The target is the probable GTP-binding protein EngB from Gemmatimonadota.

Target sequence: MSRWSRSRRWTRSSGKRWRRAGRSDNRGTTRCPAHTSWARRFREAGAVVVRSVEFAGSVVAPGQPYPAQLPQIAFAGRSNVGKSSLINRVLGRPRRKVARVSASPGKTQALNFYAVNGAFFLVDLPGSGYARAPRAVRDSWRTLVRSYLAGSEELRGVVYLVDSRHPPTAGDREFVDYLAETGLPTLIALTKVDKLKATEREAGAVRRATEELGVAEEQVLPTSARTGEGAGEVLDAIVALLELEDA

Starting minibinder sequence: MIRRFRLKGATVISEDLKEENGIRFLEVKAETKNYYFTFTYRLNEEGKPGDNFLKVKRKSSSSR

Structure prediction before any mutation:
């Protein structure tokens, strides 16, 4: 294979927020017409491989432009559901690399965009911990997140996380119902299943979650950031959704 | 309204109605070169799809 498509780097230099770095490498000559698909950057030796994760910026207010030029996959869930840990496991970064590149870790509610293999944006939505926050904070969160879900043309799907140790909340059901209105493909990830006793898992913790969320049981994916259960399937789902668009 | 997702590039294998926990779903199975998809759409009272829940299974690496 001629090896390299035009490399694209996202840059924020000079105050520009979203732009392809080194874009026009086509000065009178295009490299061989065989372009490297973003999906093929993930596959080596028959496996999906994450090679790079780069922070691409934050959006803190409705109406701000979202990073464009790459398709987007969003991760959502309540605060403390284990979202950062699952993201790190899915990306093969079990250390805190995603959290380290965040522009506003733990302070301001923000949509945080990470370029993965230069092929798509993983969008880390702010946690919805509205049970612990003042109403104004919860309303601000809702406006920011819903504006994004409704407004981004590049959004291809959502991974929604629910903590396996508790039944889904009314807030979880409300958010899942909202996602349904958007028509976005949604993967339900039941997190922290390594913390369930065998009796809890046999008693149908997954089934109870499906009943509370109004989804089919086979659409709920058990996951554990600690053991790695389900992480490969999450990554496969992301790549599969992006492969549809590449066709 | 909206539909930000299309099955462009996939071959539909089957469409089946199913019911779980009193909720009716349209289950659409489709495939691409590397993946099997199950899309599950929750049907409203008029029988129209509203939700889109996704399950994906990676195909075996041995192709025929």
């Amino acid at each position: 294979m001629s090896r390299w498509s035009r490399s694209r780097r996202w840059t924020r230099s000079s105050g520009k927020r979203w732009r392809r770095a080194g874009r026009s490498d086509n000065r009178g000559t295009t490299r061989c017409p065989a372009h490297t698909s973003w999906a093929r950057r993930f596959r080596e030796a028959g496996a999906v491989v994450v090679r790079s994760v780069e922070f691409a910026g934050s959006v803190v207010a409705p109406g701000q432009p979202y990073p464009a030029q790459l398709p987007q996959i969003a991760f959502a869930g309540r605060s403390n559901v284990g979202k950062s840990s699952l993201i790190n496991r899915v990306l093969g970064r079990p250390r805190r690399k995603v959290a380290r590149v965040s522009a506003s870790p733990g302070k301001t509610q923000a949509l945080n965009f990470y370029a993965v293999n230069g092929a798509f944006f993983l969008v880390d939505l702010p946690g919805s911990g509205y049970a612990r926050a003042p109403r104004a904070v919860r309303d601000s969160w809702r406006t920011l997140v819903r504006s994004y879900l409704a407004g981004s043309e590049e959004l291809r799907g959502v991974v929604y996380l629910v903590d396996s140790r508790h039944p889904p909340t009314a807030g979880d059901r409300e958010f899942v119902d909202y996602l349904a209105e958007t028509g976005l493909p949604t993967l339900i990830a039941l997190t922290k299943v390594d913390k369930l006793k065998a009796t809890e898992r046999e008693a149908g913790a997954v089934r109870r979650a499906t009943e509370e969320l109004g989804v089919a049981e086979e659409q709920v994916l058990p996951t554990s950031a600690r053991t790695g259960e389900g992480a490969g399937e999450v990554l496969d789902a992301i790549v599969a959704l992006l492969e549809l668009e590449d066709a | 309204m909206i539909r930000r997702f299309r099955l462009k590039g996939a071959t539909v294998i089957s469409e089946d109605l199913k019911e779980e926990n009193g909720i009716r779903f349209l289950e659409v199975k489709a495939e691409t070169k590397n993946y099997y998809f199950t899309f599950t759409y929750r049907l409203n009272e008029e029988g129209k799809p509203g939700d889109n829940f996704l399950k994906v299974k990676r195909k075996s690496s041995s192709s025929r």

All structures and binding effects described here are inferred by computation, and none has been measured.

## Mutant 1

The binder's Y35 hydrogen-bonds to target R43 and rests on D236, V239, A240 and E243. Its L54 lies against target P185 and L241, with a backbone bond to T186. How does Y35I+L54A compare with the starting design, the first parent?

Predicted binding is weaker, so the parent stays. The mutant has no reliable placement on the target. Both side chains shrink, which may leave nonpolar surface uncovered, though their effects cannot be separated.

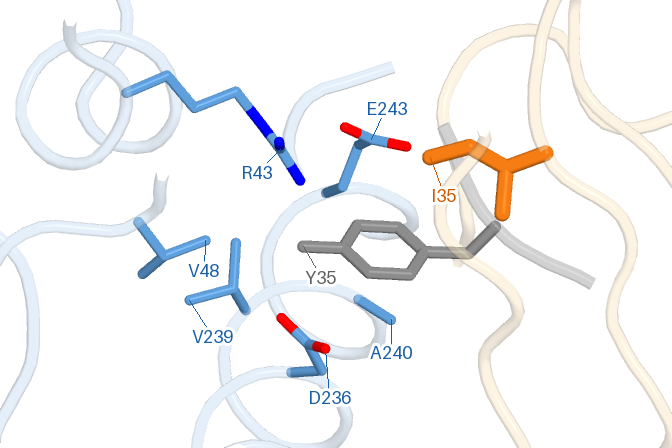
Y35I overlaid on the parent's pose near target R43, V239 and A240, with the old side chain gray, the new one orange and target residues blue. Dashes in these pictures mark polar contacts in a single prediction; only those that persist from model to model count as bonds in the text.

## Mutant 2

Binder R42 forms a salt bridge with target D177 and bonds to the G214 backbone, despite nearby R173. What does Y35W+R42P do, altering both this residue and the tyrosine on target A240?

The mutant is predicted to bind far worse and is dropped. Its position is uncertain. Proline removes the charge and lacks the backbone NH that strand pairing uses, while tryptophan may fit the tyrosine's site poorly.

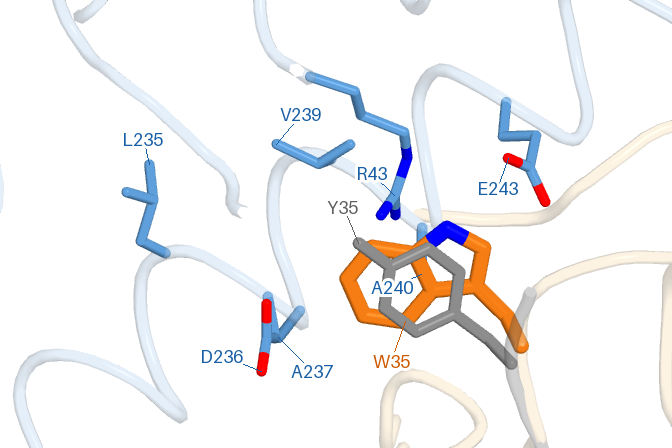
Y35W on the parent's pose, beside target R43, D236 and A240.

## Mutant 3

Binder L7, in a loop, has no lasting target contact, while T40, on the third strand, touches target Q219. What follows from L7Y+T40S?

Predicted affinity is higher, and this mutant becomes the parent. Y7 lies against target L244, and S40 adds a hydrogen bond to Q219. The binder shifts: its F5 leaves target P185, while its R6 and K8 pair backbones with target A247 and E245. Anchoring the target's C-terminal tail plausibly helps, as may the serine's bond.

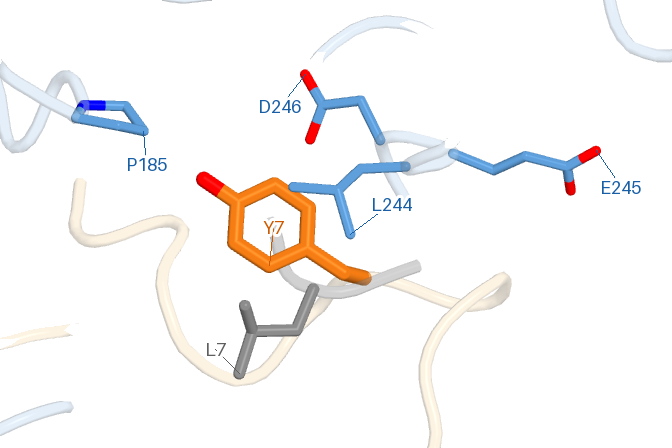
L7Y near target P185 and L244, with the old binder overlaid on the new pose.

## Mutant 4

Binder R4 and D16 make no persistent contact, whereas Y35 and V56 both meet target A240, and V56 also meets A237. How does R4F+D16W+Y35W+V56M fare?

Predicted binding is much weaker, and the parent is kept. No dependable pose emerges. Larger residues at 35 and 56 may crowd the target helix, and two new aromatics elsewhere could disturb the binder itself.

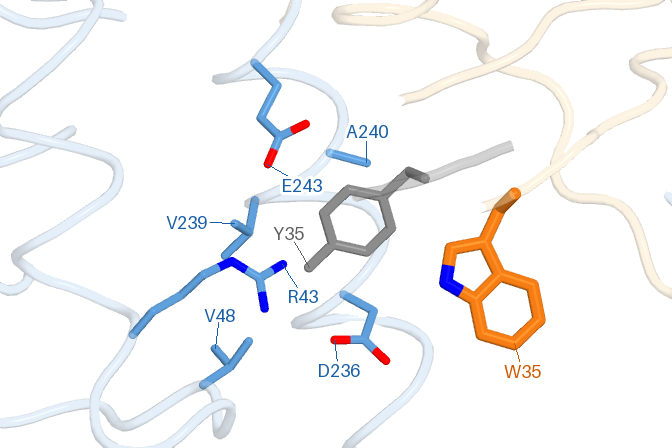
Y35W on the parent's pose, near target V239, A240 and E243.

## Mutant 5

Binder Y7 covers target L244 and Y35 sits by target R43 and A240, while R3 and K48 have no regular partner. What is the effect of R3N+Y7H+Y35K+K48V?

Predicted affinity is far lower, so none of these is retained. The model cannot place the mutant with confidence. Histidine offers leucine less nonpolar surface, and lysine could bring a positive charge close to target R43. Either may contribute.

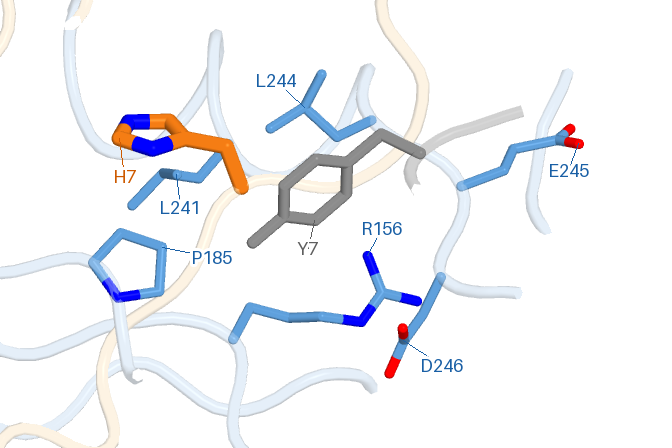
Y7H on the parent's pose, near target L241 and L244.

## Mutant 6

R3Q+Y7S changes the binder's uninvolved R3 and the ring that rests on target L244. Which way does the prediction go?

The mutant is predicted to bind worse, leaving the parent in place. Neither new residue holds a contact. Binder K8 moves onto target L244 and N21 bonds to T210, but both backbone pairings with the tail vanish, as does binder R42's bond to target L213. This suggests that the ring helps hold the loop against the tail.

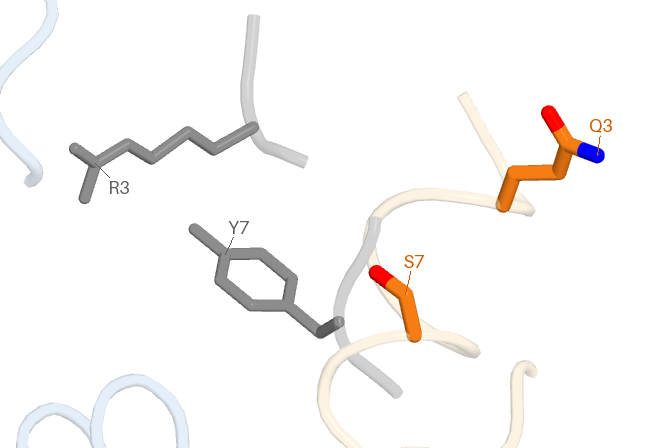
Y7S and R3Q, with the old binder overlaid on the new pose.

## Mutant 7

On the first strand, binder L17 has no stable contact. E20 touches target A216 and bonds to the E217 backbone, but lies near the like-charged E218. What does L17Y+E20M change?

Predicted binding is about the same, and the parent stays. M20 keeps the A216 contact, Y17 only grazes target R3, and binder R6 loses its pairing with target A247. Relief from repulsion may be offset by the lost hydrogen bonds.

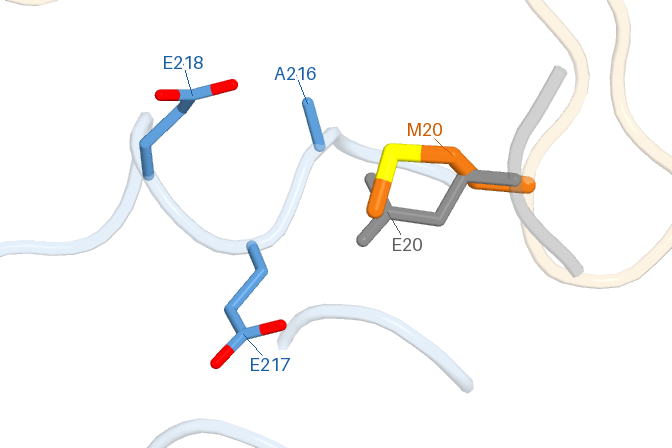
E20M beside target A216, E217 and E218.

## Mutant 8

Binder E15 does not engage the target, but N52, on the fourth strand, touches target P185 and pairs backbones with T186. How does E15R+N52D compare?

Predicted affinity is lower, and the mutant is set aside. Neither R15 nor D52 keeps a contact. Binder N21 gains a bond to target T210, but Y35 leaves target D236 and R58 loses a bond to G46. A carboxylate is probably costly to bury against proline, which could loosen the strand pairing.

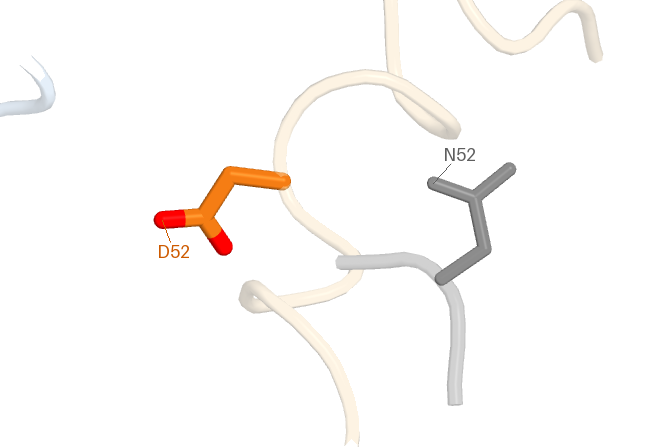
N52D, with the old binder overlaid on the new pose.

## Mutant 9

Binder R4 has no steady partner, and R6 pairs with target A247 through its backbone. What happens with R4Y+R6M?

The mutant is predicted to bind much worse, so the parent remains. No trustworthy pose is found. Methionine could make the same backbone bond, so the contacts do not explain this. Losing two positive charges near an acidic tail is one possibility.

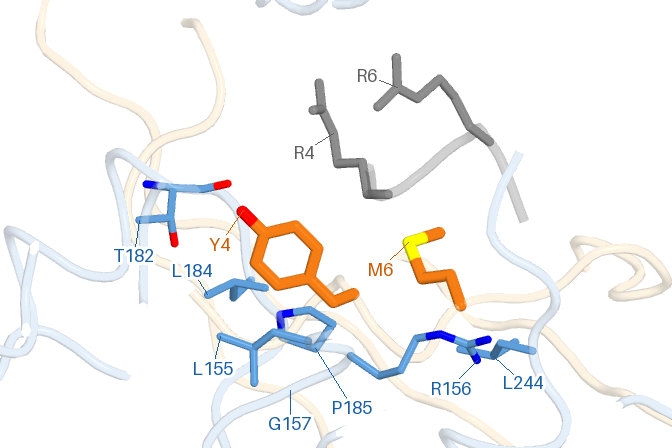
R4Y and R6M on the parent's pose, near target R156, P185 and L244.

## Mutant 10

Binder G9 just brushes target E245. L54 touches target P185 and L241, and its backbone bonds to T186 and Q219. What comes of G9N+L54V?

Predicted binding is stronger, making this the new parent. N9 bonds to the backbone of target E243 and E245 and lies against L244 and E245. V54 keeps the leucine's contacts and adds side-on contact with T186, while binder F53 reaches target A180. Asparagine supplies an amide that glycine lacks, and valine suits a strand, so both may help.

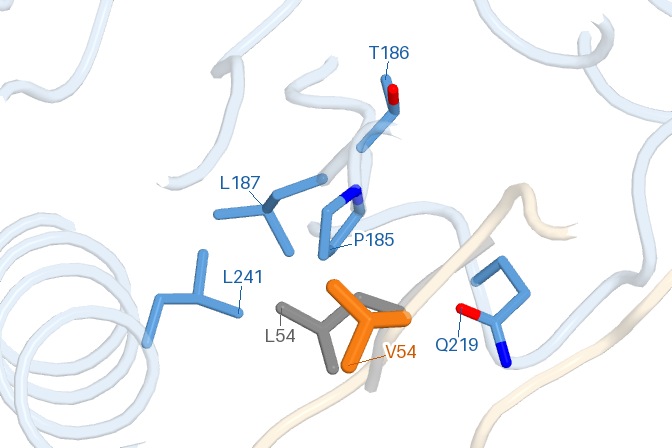
L54V among target P185, T186, L187, Q219 and L241.

## Mutant 11

Binder F5 scarcely reaches target A247, while V54 sits against target P185, T186 and L241. How does F5Y+V54A do?

Predicted affinity is lower, and the parent is retained. Neither new residue keeps a contact. The binder's loop gains some contact with the tail, but its R6, Y35 and S40 lose interactions with target D246, D236 and Q219, respectively. As in mutant 1, alanine at 54 may be too small for this nonpolar site.

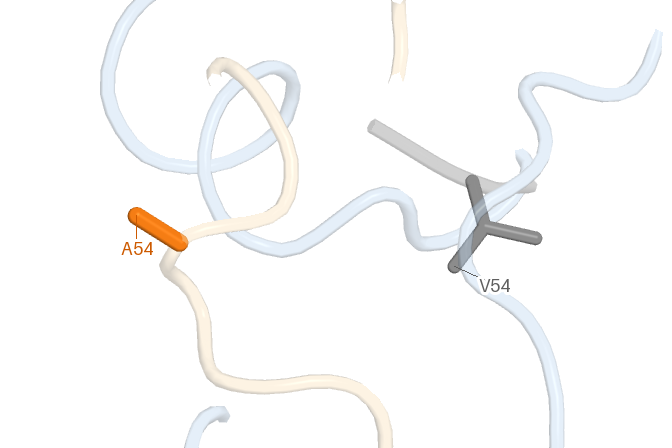
V54A, with the old binder overlaid on the new pose.

## Mutant 12

In this parent, binder R6 forms a salt bridge with target D246 and bonds to the backbones of G183 and A247. K55 touches target E218, and its backbone bonds to Q219. What does R6A+K55R bring?

Predicted binding is far weaker, and the pair is discarded. The mutant's placement is unreliable. Alanine cannot replace the polar contacts of R6, whereas K55R preserves charge, so R6A is the likelier cause, though it is not tested alone.

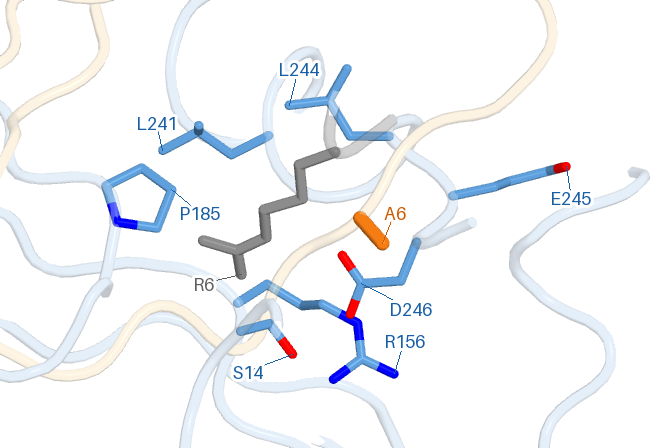
R6A on the parent's pose, near target P185, E245 and D246.

## Mutant 13

Binder R6 holds the target's tail, E20 meets target A216 and E217, K55 meets E218, and V56 rests on A237 and A240. What is the result of R6A+E20P+K55Q+V56F?

This mutant is predicted to bind far worse and goes no further. It has no well-defined pose. Several causes are plausible: two positive charges disappear, proline enters a strand, and a bulky ring replaces a closely fitted valine.

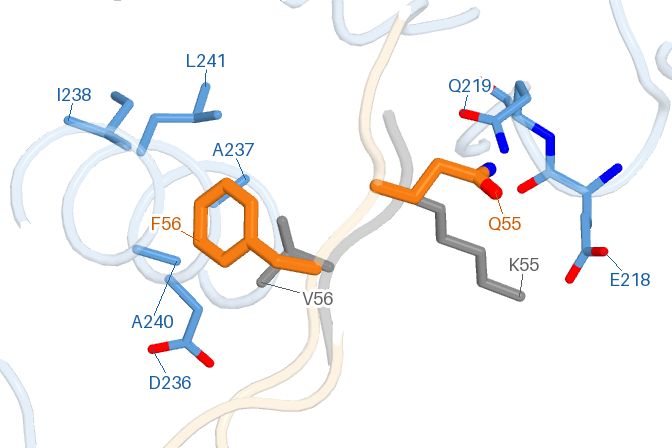
V56F and K55Q on the parent's pose, near target E218, Q219, A237 and A240.

## Mutant 14

Binder F53 contacts target V176, A180, T186, I188, V215 and Q219. E20 meets target A216 and E217, N21 touches E211, and K18 has no fixed partner. How does K18S+E20D+N21K+F53G fare?

Predicted affinity is lower, so the parent stands. G53 only skims target T186 and Q219, S18 and D20 hold no contact, and K21 keeps E211 but approaches the like-charged R207. Binder S40 loses target Q219, although N52 gains a bond to G183. Emptying the phenylalanine's hydrophobic pocket is probably a major cost.

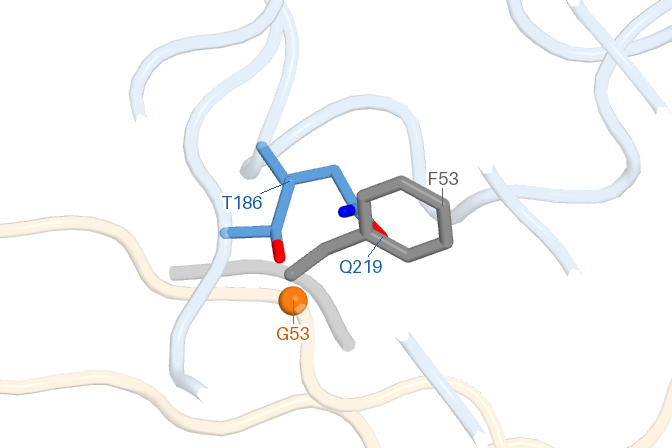
F53G by target T186 and Q219, with the old binder overlaid on the new pose.

## Mutant 15

Binder Y7 rests on target L244, Y35 on the helix around A240, S40 bonds to Q219, and R42 pairs with D177. What does Y7S+Y35W+S40L+R42N do?

Predicted binding is much weaker, and the parent is unchanged. The binder cannot be reliably positioned. A ring contact, a hydroxyl bond and a salt bridge are all given up, so the loss may be cumulative.

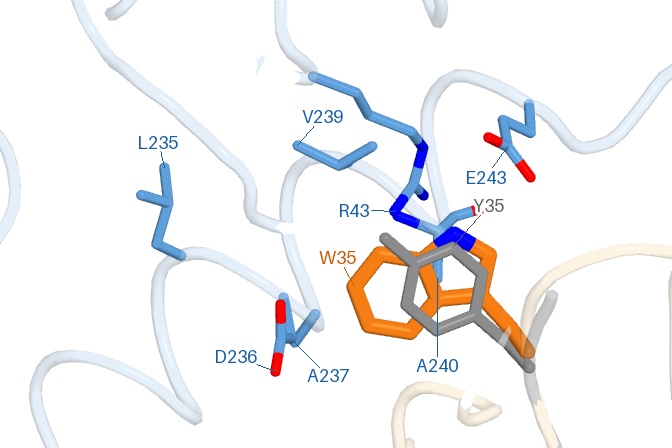
Y35W on the parent's pose, beside target R43, D236 and A240.

## Mutant 16

Binder K8 lies on target E245 and A247, D51 grazes A180, N52 pairs backbones with T186, and K55 touches E218. How does K8R+D51G+N52M+K55R compare?

The mutant is predicted to bind better and becomes the parent. R8 adds a salt bridge to target E245, M52 covers P185, and G51 still only grazes A180. R55 lies along target L187, Q219 and L221, bonds to the E218 and V220 backbones, and forms a salt bridge with E233. Binder T38 and V54 gain contacts, while F53 leaves A180.

Arginine's reach and multiple hydrogen-bond donors likely help, though no mutation is isolated. K55R's presence here also points to R6A as the problem in mutant 12.

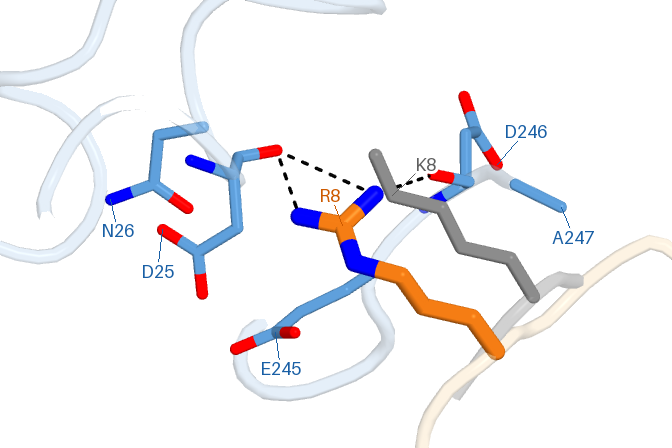
K8R near target E245, D246 and A247.

## Mutant 17

Binder R6 now pairs only with the backbone of target A247, and E27 sits near the like-charged target E218. What follows from R6Q+E27R?

Predicted affinity is essentially unchanged, so the parent is kept. Q6 preserves the pairing and touches target W18. R27 and binder K18 form salt bridges with target E218, but binder T38 loses its hold on that residue, so gains and losses may cancel. Position 6 apparently does not require a charge in this setting.

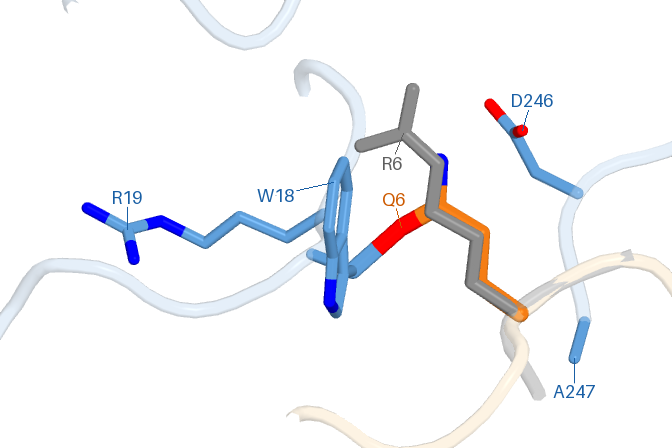
R6Q near target W18 and A247, with the old binder overlaid on the new pose.

## Mutant 18

Binder R8, R42, R55 and R58 form salt bridges with target E245, D177, E233 and D236, respectively. What is the effect of R8Y+R42F+R55I+R58Q?

Predicted binding is far weaker, and the parent stays. No credible pose results. None of the replacements can form a salt bridge, which probably leaves this acidic surface poorly matched.

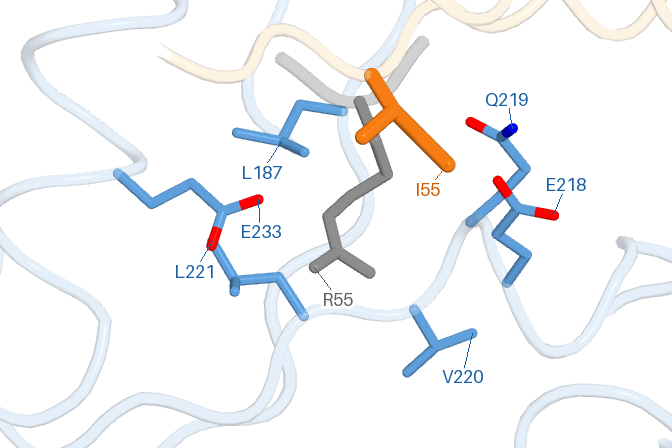
R55I on the parent's pose, near target L187, L221 and E233.

## What the predictions favor

Mutant 16 is the best design overall, with a confidently modelled interface and much stronger predicted binding than the start. It carries L7Y+K8R+G9N+T40S+D51G+N52M+L54V+K55R.

Final sequence: MIRRFRYRNATVISEDLKEENGIRFLEVKAETKNYYFTFSYRLNEEGKPGGMFVRVKRKSSSSR

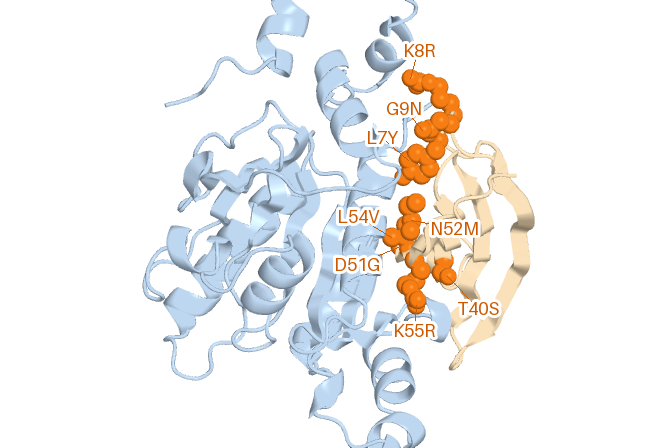
The final complex, with the target pale blue, the binder pale orange and side chains that differ from the start as orange spheres.

The predictions favor a binder whose fourth strand pairs with target T186 and presents fitted nonpolar side chains: M52 on target P185, F53 among V176, I188 and V215, V54 by L187 and L241, and V56 on A237 and A240. Beside it, binder Y35 and F37 cover the helix around target A240, and the small S40 bonds to Q219.

At the target's tail, they favor backbone pairing from binder positions 6 and 8, an aromatic at 7 for target L244, and an amide at 9. Arginines at binder positions 8, 42, 55 and 58 match the surrounding acidic residues.

Because mutations always come in groups, the cautions are inferences. The models argue against alanine at binder position 54, glycine at 53, aspartate at 52, proline in the strands, extra bulk at 56, small or nonpolar residues at 6, and wholesale removal of the arginines. Every mutant that replaces Y7 or Y35 also has lower predicted affinity, so both tyrosines are best kept.